The starting design is an antibody Fv set against a DUF302 domain-containing protein from Quatrionicoccus australiensis, with loops from both VH and VL gathered around the end of a target helix and the loop that follows it.

Target: MRRLLLSLICLLNTALVQADDWVSRQQVTGSFADAKEAVVMAIENRGLVINYTSHIADMLARTGADIGAGRKIFAEAEIIEFCSAGLSRKMMELDPHNIVMCPFALSIYTLPGEAGKVWLSYRRPQGKAAALVDKLLADVVAEAVR

Starting design: VH: QVQLQQSRAELARPGASVKMSCKASGYTSTGYIMQWVKQRPGQALEWIGYIFTGSGRIKNNQKFKDKATLTADKSSSTAYMQLSSLTSDDSAVYYCARTVDGDTYWGQGTTLTVSS VL: DIVLTQSPAILSVTPGDSVSLSCRASQSVGTSLHWYQQRSHESPRLLITYATDRASGIPSRFSGNGSGTDFTLNINSVETEDFGMYFCQQNFGRYFTFGGGTKLEIK

Folding the sequences together gives this model.
């Protein structure tokens, strides 16, 4: 438990040094199922609704033959989409064009050959109103990786 | 604005079961947490568990896993808690509390008295 | 289970005093810590959500700070309606818990 937390803190610091402004990416140790459960729990504990889950690895596996691409990209990969009614209203009352920031999305995925490693990533929203969305996403990830 | 109305006070005998309700009125979201909380007179609040009405996911405090059963009826915006195998230790005020987007509202409480 | 320890258990003050109430978690809860007020014979009311965010309609004399394991509720210039019980709650992870409470009473 303490070694996992120390490793996560180090990986988080490394990711922040190397990442572009538009992405947050970090790695946790564990199974895909456990990481997904932690993400769902962090969202639902806030009283937020998950609106949709994209099953990206399944989609790529099903469509690979149609486009002549057979290489496995992910072992498992899903994108969790959710919104905050309060935050969304606040943003869109300031400027209705801020609708482009919805829904919020968090990607959870595992790569072939990386047993016991799960990636959590999200696009960092840009602009003044985006800071509240960025904080929410960072807090969800921080809760999920604990 | 959402208001929570809890069912009336209950008087029960040991060994019985009771089912309490918590009805949300006004416009409600497609999903929210309904928490249930126990408070004996002069005592601290004790978390029983929650149901997330969007997914139906339930979390119970281990202490209440065999005591409390949480359900919800989305069509009536009503959450329920059934307490089974009642003892005098179950005499308390029981609150529901609804959480949406980090904001929590409480019901008025339902008093349960278990007496022989 | 994450244990929340509130101190002091009882805080006796005169209206106009400023006070701080403590909540300590047995392990880090990040900022997933909330404060409730319960006046005598009333339901609890949310004061502070996620350590620092004042709930709608809560007077500015209430403020919260902290993260991780150590959290504080501040009441600036206590008013007569502020006497009662104060509870913290964590919503981190699988199971939520409440602190034992702090009674704010008139001196």

All structures here, and all gains, losses and ties in binding, are computed rather than measured. Numbering is sequential along each chain. Binder residues are marked VH or VL, and unmarked residues belong to the target.

VH Ile33 and VH Phe52 lie against the stretch from Glu44 to Val49, while VH Ser55 and VH Arg57 make polar contacts with Glu44. CDR-H3 hydrogen-bonds to the backbone of Arg46 and Gly47 and reaches a second segment at Ser84. CDR-L3 surrounds Asn45 and extends to Glu37, Glu143 and Arg146. Each trial mutates the best design so far, called the parent.

The first trial is VL R94I, and predicted affinity is retained. In CDR-L3, VL Arg94 forms a salt bridge with Glu37 and rests on Met41, whereas isoleucine only grazes Met41 and Arg146. Backbone hydrogen bonds from VL Asn91 and VL Gly93 to Asn45 also disappear. The contacts do not explain why these losses cost so little. The parent stays.

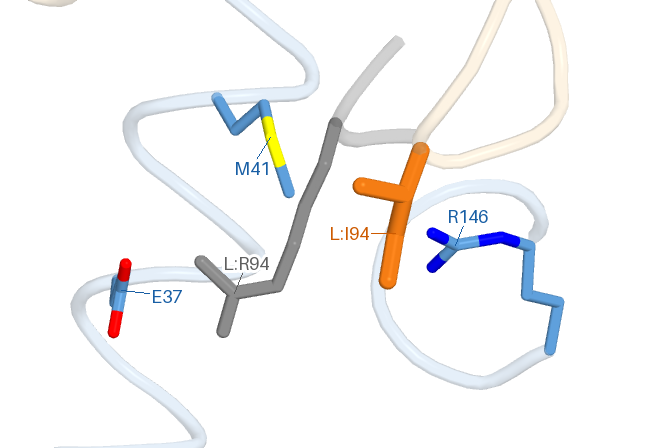
VL R94I beside Glu37, Met41 and Arg146, with the old side chain gray, the new one orange and target residues blue. The close-ups each come from a single predicted structure, whose polar contacts are dashed; only those that persist from model to model count as bonds in the text.

Given VH V100Y + VL G30V, the binder is predicted to bind the target better. In CDR-H3, VH Val100 only brushes Arg46 and Gly47, while tyrosine settles against Ala85. In CDR-L1, valine meets Ala142 where glycine had no lasting contact. Each covers a small nonpolar side chain, a plausible source of the gain, though their shares cannot be separated. Both carry forward.

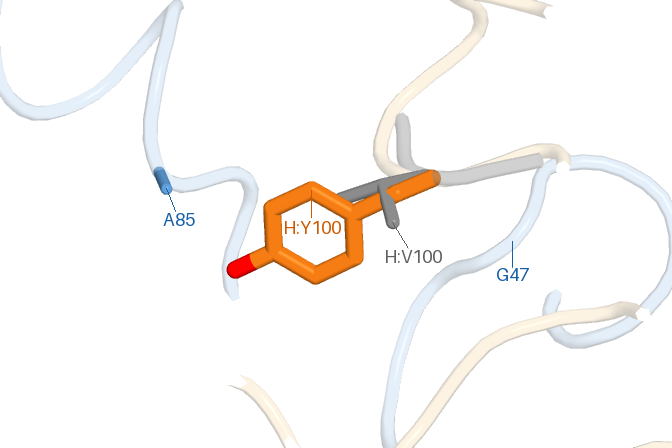
VH V100Y with Gly47 and Ala85.

Where VH D101I is made, predicted affinity slips. VH Asp101, in CDR-H3, hydrogen-bonds to Ser84 and the backbone of Ala85 and Gly86, and its own backbone pairs with Arg46 and Gly47. Isoleucine keeps only a faint touch on Gly86, and VH Gly102 loses its backbone bond to Arg46. VL Val30 gains contact with Arg146, but that apparently cannot offset a side chain unable to accept hydrogen bonds. The aspartate stays.

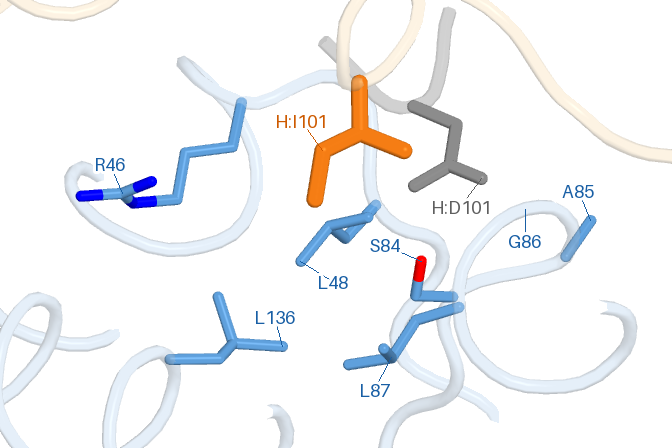
VH D101I among Arg46, Leu48, Ser84, Ala85, Gly86, Leu87 and Leu136.

For VH G102F, modelled affinity improves over the parent. Glycine at this CDR-H3 position offers only a backbone hydrogen bond to Arg46. Phenylalanine preserves that bond and lays its ring against Arg46, Leu48 and Leu136. The added nonpolar burial probably outweighs the loss of the contact between VH Ile33 and Gly47 and of the backbone bond between VH Asp101 and Arg46. This becomes the parent.

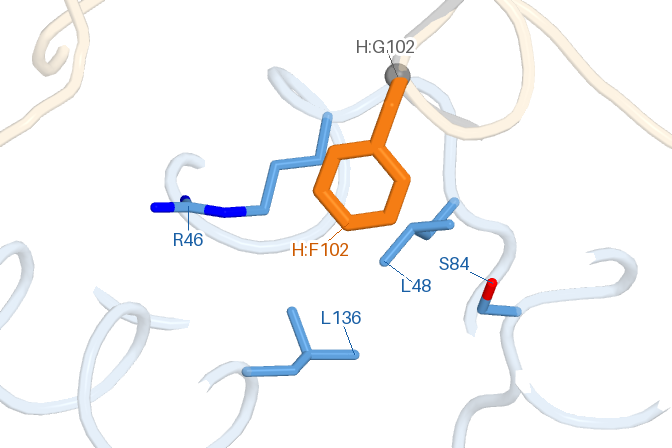
VH G102F with Arg46, Leu48, Ser84 and Leu136.

With VH R57W + VH D101I, the binder is expected to bind far worse. In CDR-H2, tryptophan gives up the salt bridge from VH Arg57 to Glu44 and finds no stable partner. VH Ile101 touches Leu48 and makes a backbone bond to Arg46, but lacks the bonds to Ser84 and Gly86. The pose shifts, parting VH Phe52 and VH Ser55 from Glu44, and VH Tyr100 from Ala85. Removing polar anchors at separate sites may be what unseats VH. Neither mutation is kept.

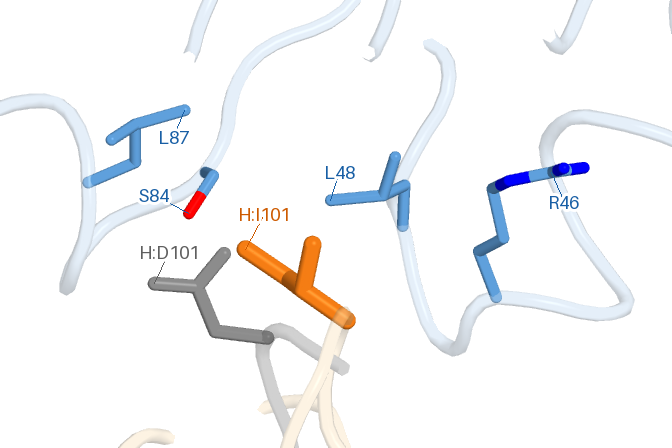
VH D101I near Arg46, Leu48, Ser84 and Leu87, with the old binder laid onto the new pose.

Where VH T99D + VL F96H is made, computed affinity falls sharply. VH Thr99 in CDR-H3 skims Asn45, Arg46 and Gly47, and aspartate skims only Gly47. In CDR-L3, histidine loosens the contact VL Phe96 has with Asn45. VH Phe52 also leaves Gly47 and Leu48, and VH Ser55 lets go of Glu44. An unpaired charge or the smaller, more polar ring could be disturbing the centre of the interface. The parent stands.

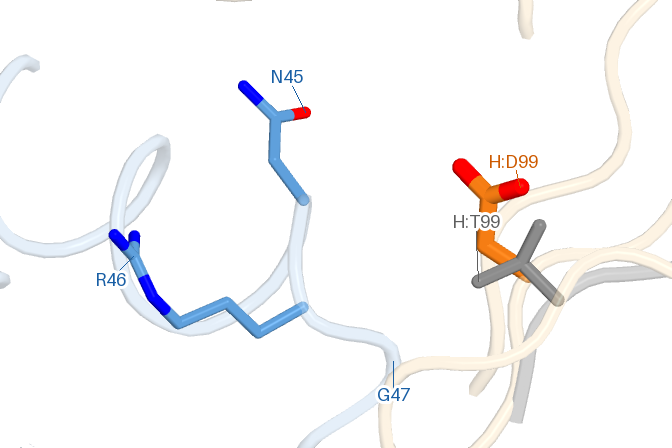
VH T99D with Asn45, Arg46 and Gly47.

For VH F102P + VL Y50E, predicted affinity is greatly diminished. Proline, which has no backbone NH, loses the hydrogen bond to Arg46 and trades the phenylalanine's packing for contact with Gly86. In CDR-L2, glutamate replaces a ring lying on Arg46 with salt bridges to Arg46 and Lys135, but comes close to the like-charged Asp139. VL Gly93 also loses its bond to Asn45. The new charge pairs seem a poor exchange for the rings around Arg46, and both mutations are dropped.

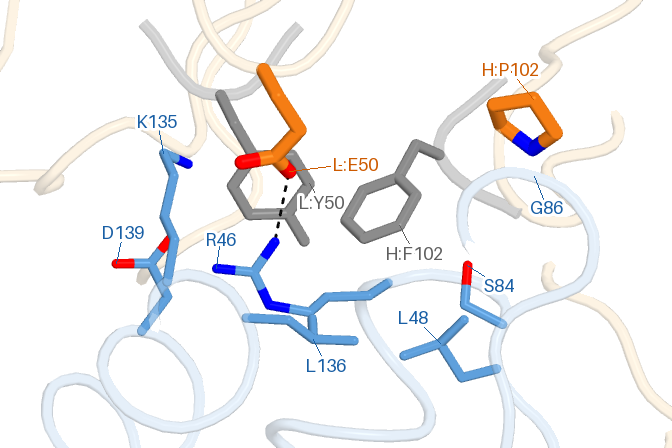
VH F102P + VL Y50E with Arg46, Leu48, Ser84, Gly86, Lys135, Leu136 and Asp139.

If given VH I33L + VL S32A, the binder is predicted to bind better. Both residues, in CDR-H1 and CDR-L1 respectively, actually do less than before: leucine only brushes Glu44 and Asn45 where isoleucine pressed on Asn45, and alanine gives up the serine's hydrogen bond to Glu143. Their neighbours do more. VH Arg57 gains contact with Met41 and a hydrogen bond to Asn45, while VH Tyr50 loses its own, and VL Val30 reaches Glu143. The benefit may therefore be indirect. The pair carries forward.

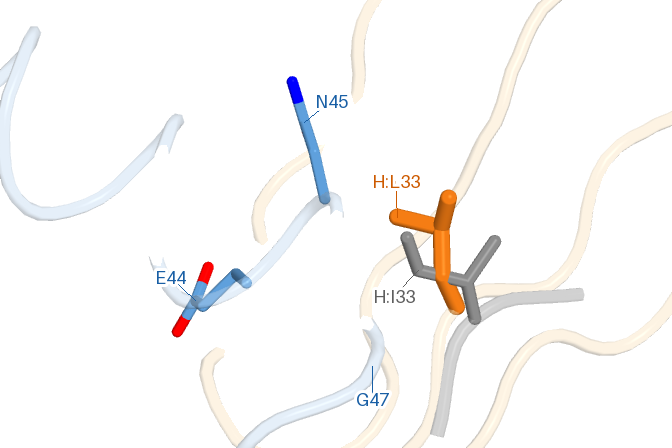
VH I33L with Glu44, Asn45 and Gly47.

Where VH R57K + VH D101Q is made, modelled affinity declines. Lysine keeps the Glu44 salt bridge but not the arginine's contacts with Met41 and Asn45. Glutamine still hydrogen-bonds to Ser84 and the adjacent backbone, but loses Leu48. VH Phe52 comes off Leu48 and VH Ser55 off Glu44, although VH Tyr50 regains Asn45 and VL Ser28 bonds to Arg146. Either the guanidinium group or the short carboxylate may offer something its substitute cannot. The parent is unchanged.

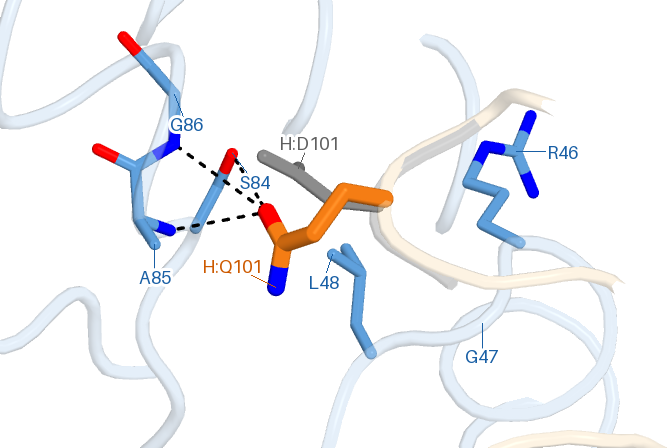
VH D101Q with Arg46, Gly47, Leu48, Ser84, Ala85 and Gly86.

For VH D101W + VL Y50E, predicted affinity drops far below the parent's. Tryptophan spreads over Leu48, Ser84, Gly86 and Leu87, retaining the backbone bond to Gly47 but none of the aspartate's side-chain bonds. VL Glu50 pairs with Arg46 and again sits near Asp139. Lost hydrogen bonds and charge repulsion could both contribute. Neither mutation is adopted.

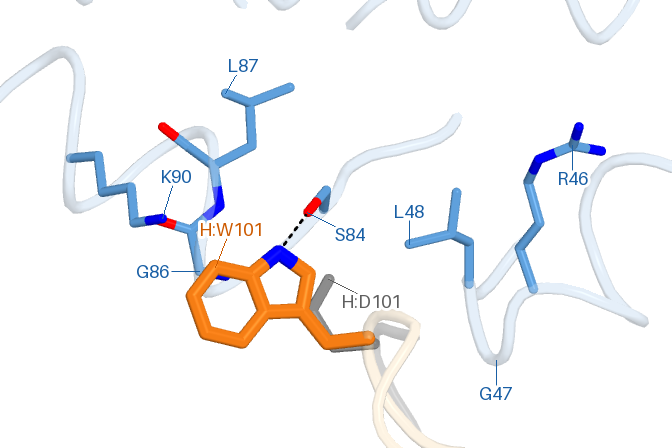
VH D101W with Arg46, Gly47, Leu48, Ser84, Gly86, Leu87 and Lys90.

With VH F52Y + VL F96W, the binder is expected to bind no differently. In CDR-H2, tyrosine stays on Glu44 and swaps packing along Gly47, Leu48 and Val49 for a hydrogen bond to the Leu48 backbone. Tryptophan covers Asn45 as VL Phe96 does. The salt bridge from VH Lys59 to Glu37 and the contact between VH Phe102 and Leu136 lapse. These larger rings appear tolerated together, but the parent stays.

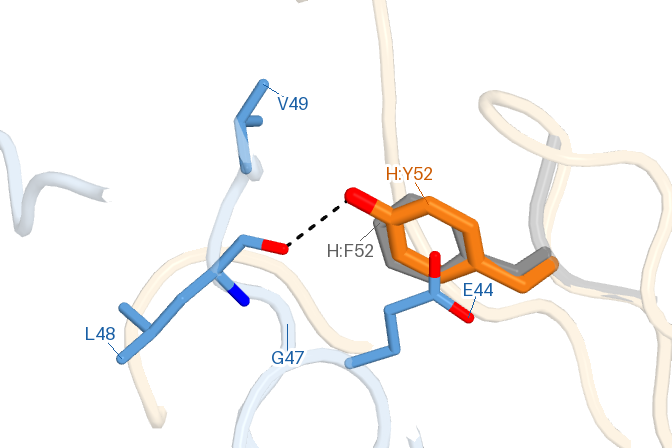
VH F52Y with Glu44, Gly47, Leu48 and Val49.

Where VL V30N + VL G93A is made, computed affinity is preserved. Asparagine replaces the valine's packing on Ala142 and Glu143 with a hydrogen bond to the Ala142 backbone. Alanine loses the glycine's backbone bond to Asn45 and lightly touches Met41. Either these exchanges balance or each matters little, and the parent remains.

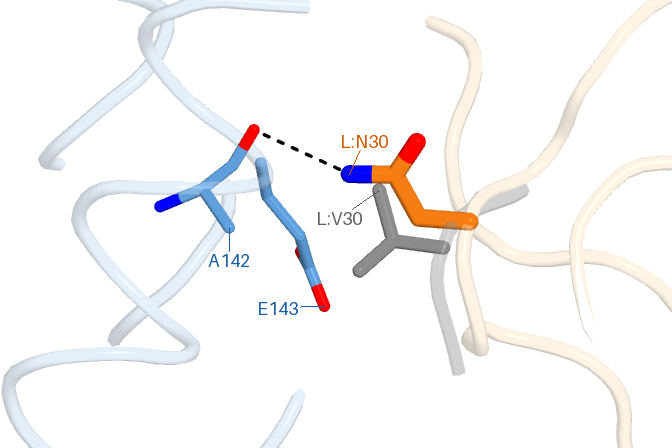
VL V30N with Ala142 and Glu143.

For VH F102L, predicted affinity holds level with the parent. Leucine keeps the backbone bond and the packing on Arg46, but falls short of Leu48 and Leu136. This suggests that the advantage of phenylalanine over glycine comes mainly from nonpolar bulk against Arg46, and needs no aromatic ring. Phenylalanine is retained.

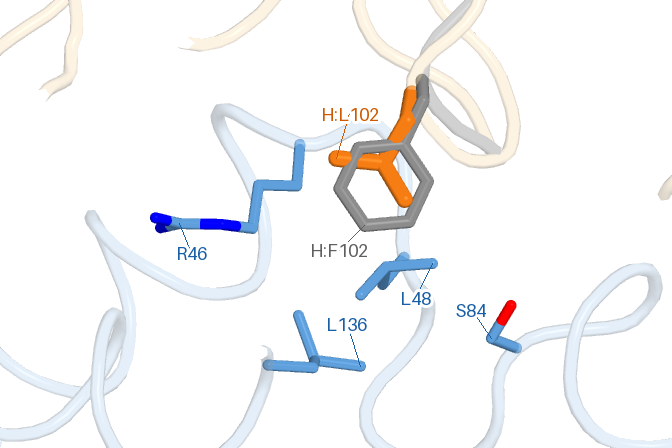
VH F102L with Arg46, Leu48, Ser84 and Leu136.

Given VH S55R + VL Y50F, the binder is expected to bind about as well as before. In CDR-H2, arginine turns the serine's hydrogen bond with Glu44 into a salt bridge, perhaps adding little because VH Arg57 already pairs with that charge. Phenylalanine rests on Arg46 as tyrosine does, so the hydroxyl looks dispensable. The parent is kept.

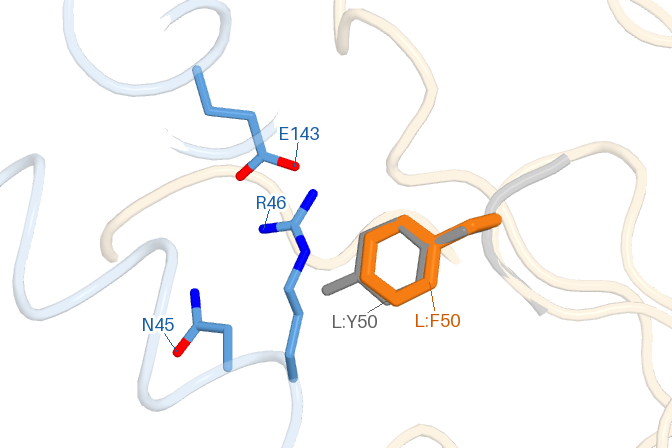
VL Y50F with Asn45, Arg46 and Glu143.

Where VH D101F is made, predicted affinity weakens. The backbone bond to Gly47 survives and the ring lies on Ser84, Gly86 and Leu87, but the side-chain hydrogen bonds and the packing on Leu48 and Ala85 are gone. As with isoleucine, nonpolar contact seems unable to replace the aspartate's polar fit, and the mutation is dropped.

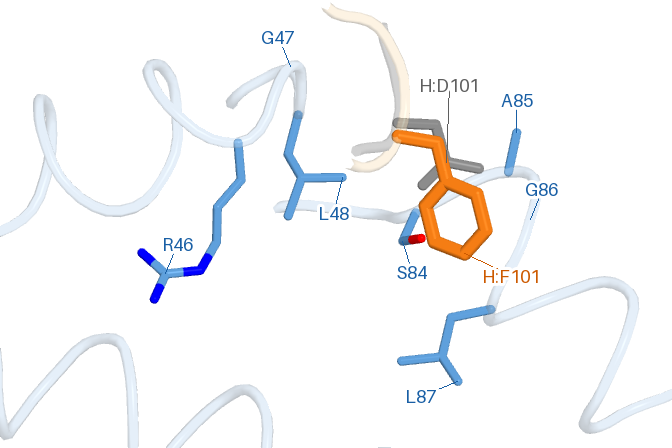
VH D101F with Arg46, Gly47, Leu48, Ser84, Ala85, Gly86 and Leu87.

The best design overall carries VH I33L + V100Y + G102F and VL G30V + S32A. It is predicted to bind far better than the starting design, with a confidently modelled interface.

Final design: VH: QVQLQQSRAELARPGASVKMSCKASGYTSTGYLMQWVKQRPGQALEWIGYIFTGSGRIKNNQKFKDKATLTADKSSSTAYMQLSSLTSDDSAVYYCARTYDFDTYWGQGTTLTVSS VL: DIVLTQSPAILSVTPGDSVSLSCRASQSVVTALHWYQQRSHESPRLLITYATDRASGIPSRFSGNGSGTDFTLNINSVETEDFGMYFCQQNFGRYFTFGGGTKLEIK

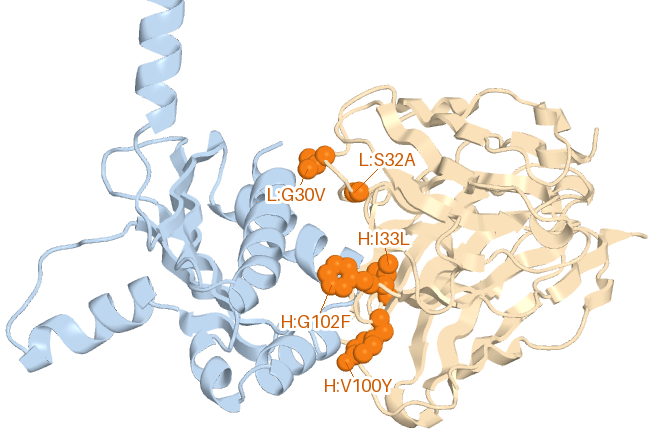
The whole final complex, with the target pale blue, the binder pale orange and side chains that differ from the start as orange spheres.

The predictions favor a binder that grips Glu44 through Val49 and anchors beside Ser84. The clearest preference is for VH Asp101, whose short carboxylate bonds to Ser84 and the Gly86 backbone. Next to it, VH position 102 wants a sizeable nonpolar side chain, phenylalanine or leucine, that covers Arg46 and leaves the backbone free to hydrogen-bond. On evidence from paired mutations, the predictions also favor VH Arg57 spanning Met41, Glu44 and Asn45, and aromatic rings at VH position 52 by Glu44, VL position 50 on Arg46 and VL position 96 on Asn45. VH Tyr100 with VL Val30, and VH Leu33 with VL Ala32, are supported only as pairs. VH position 55 and VL positions 30, 93 and 94 appear more forgiving.

The predictions most directly argue against hydrophobic replacements for VH Asp101. Proline at VH position 102, glutamate at VL position 50 near Asp139, tryptophan at VH position 57, and VH T99D + VL F96H also look best avoided, though none of these mutations is tested alone.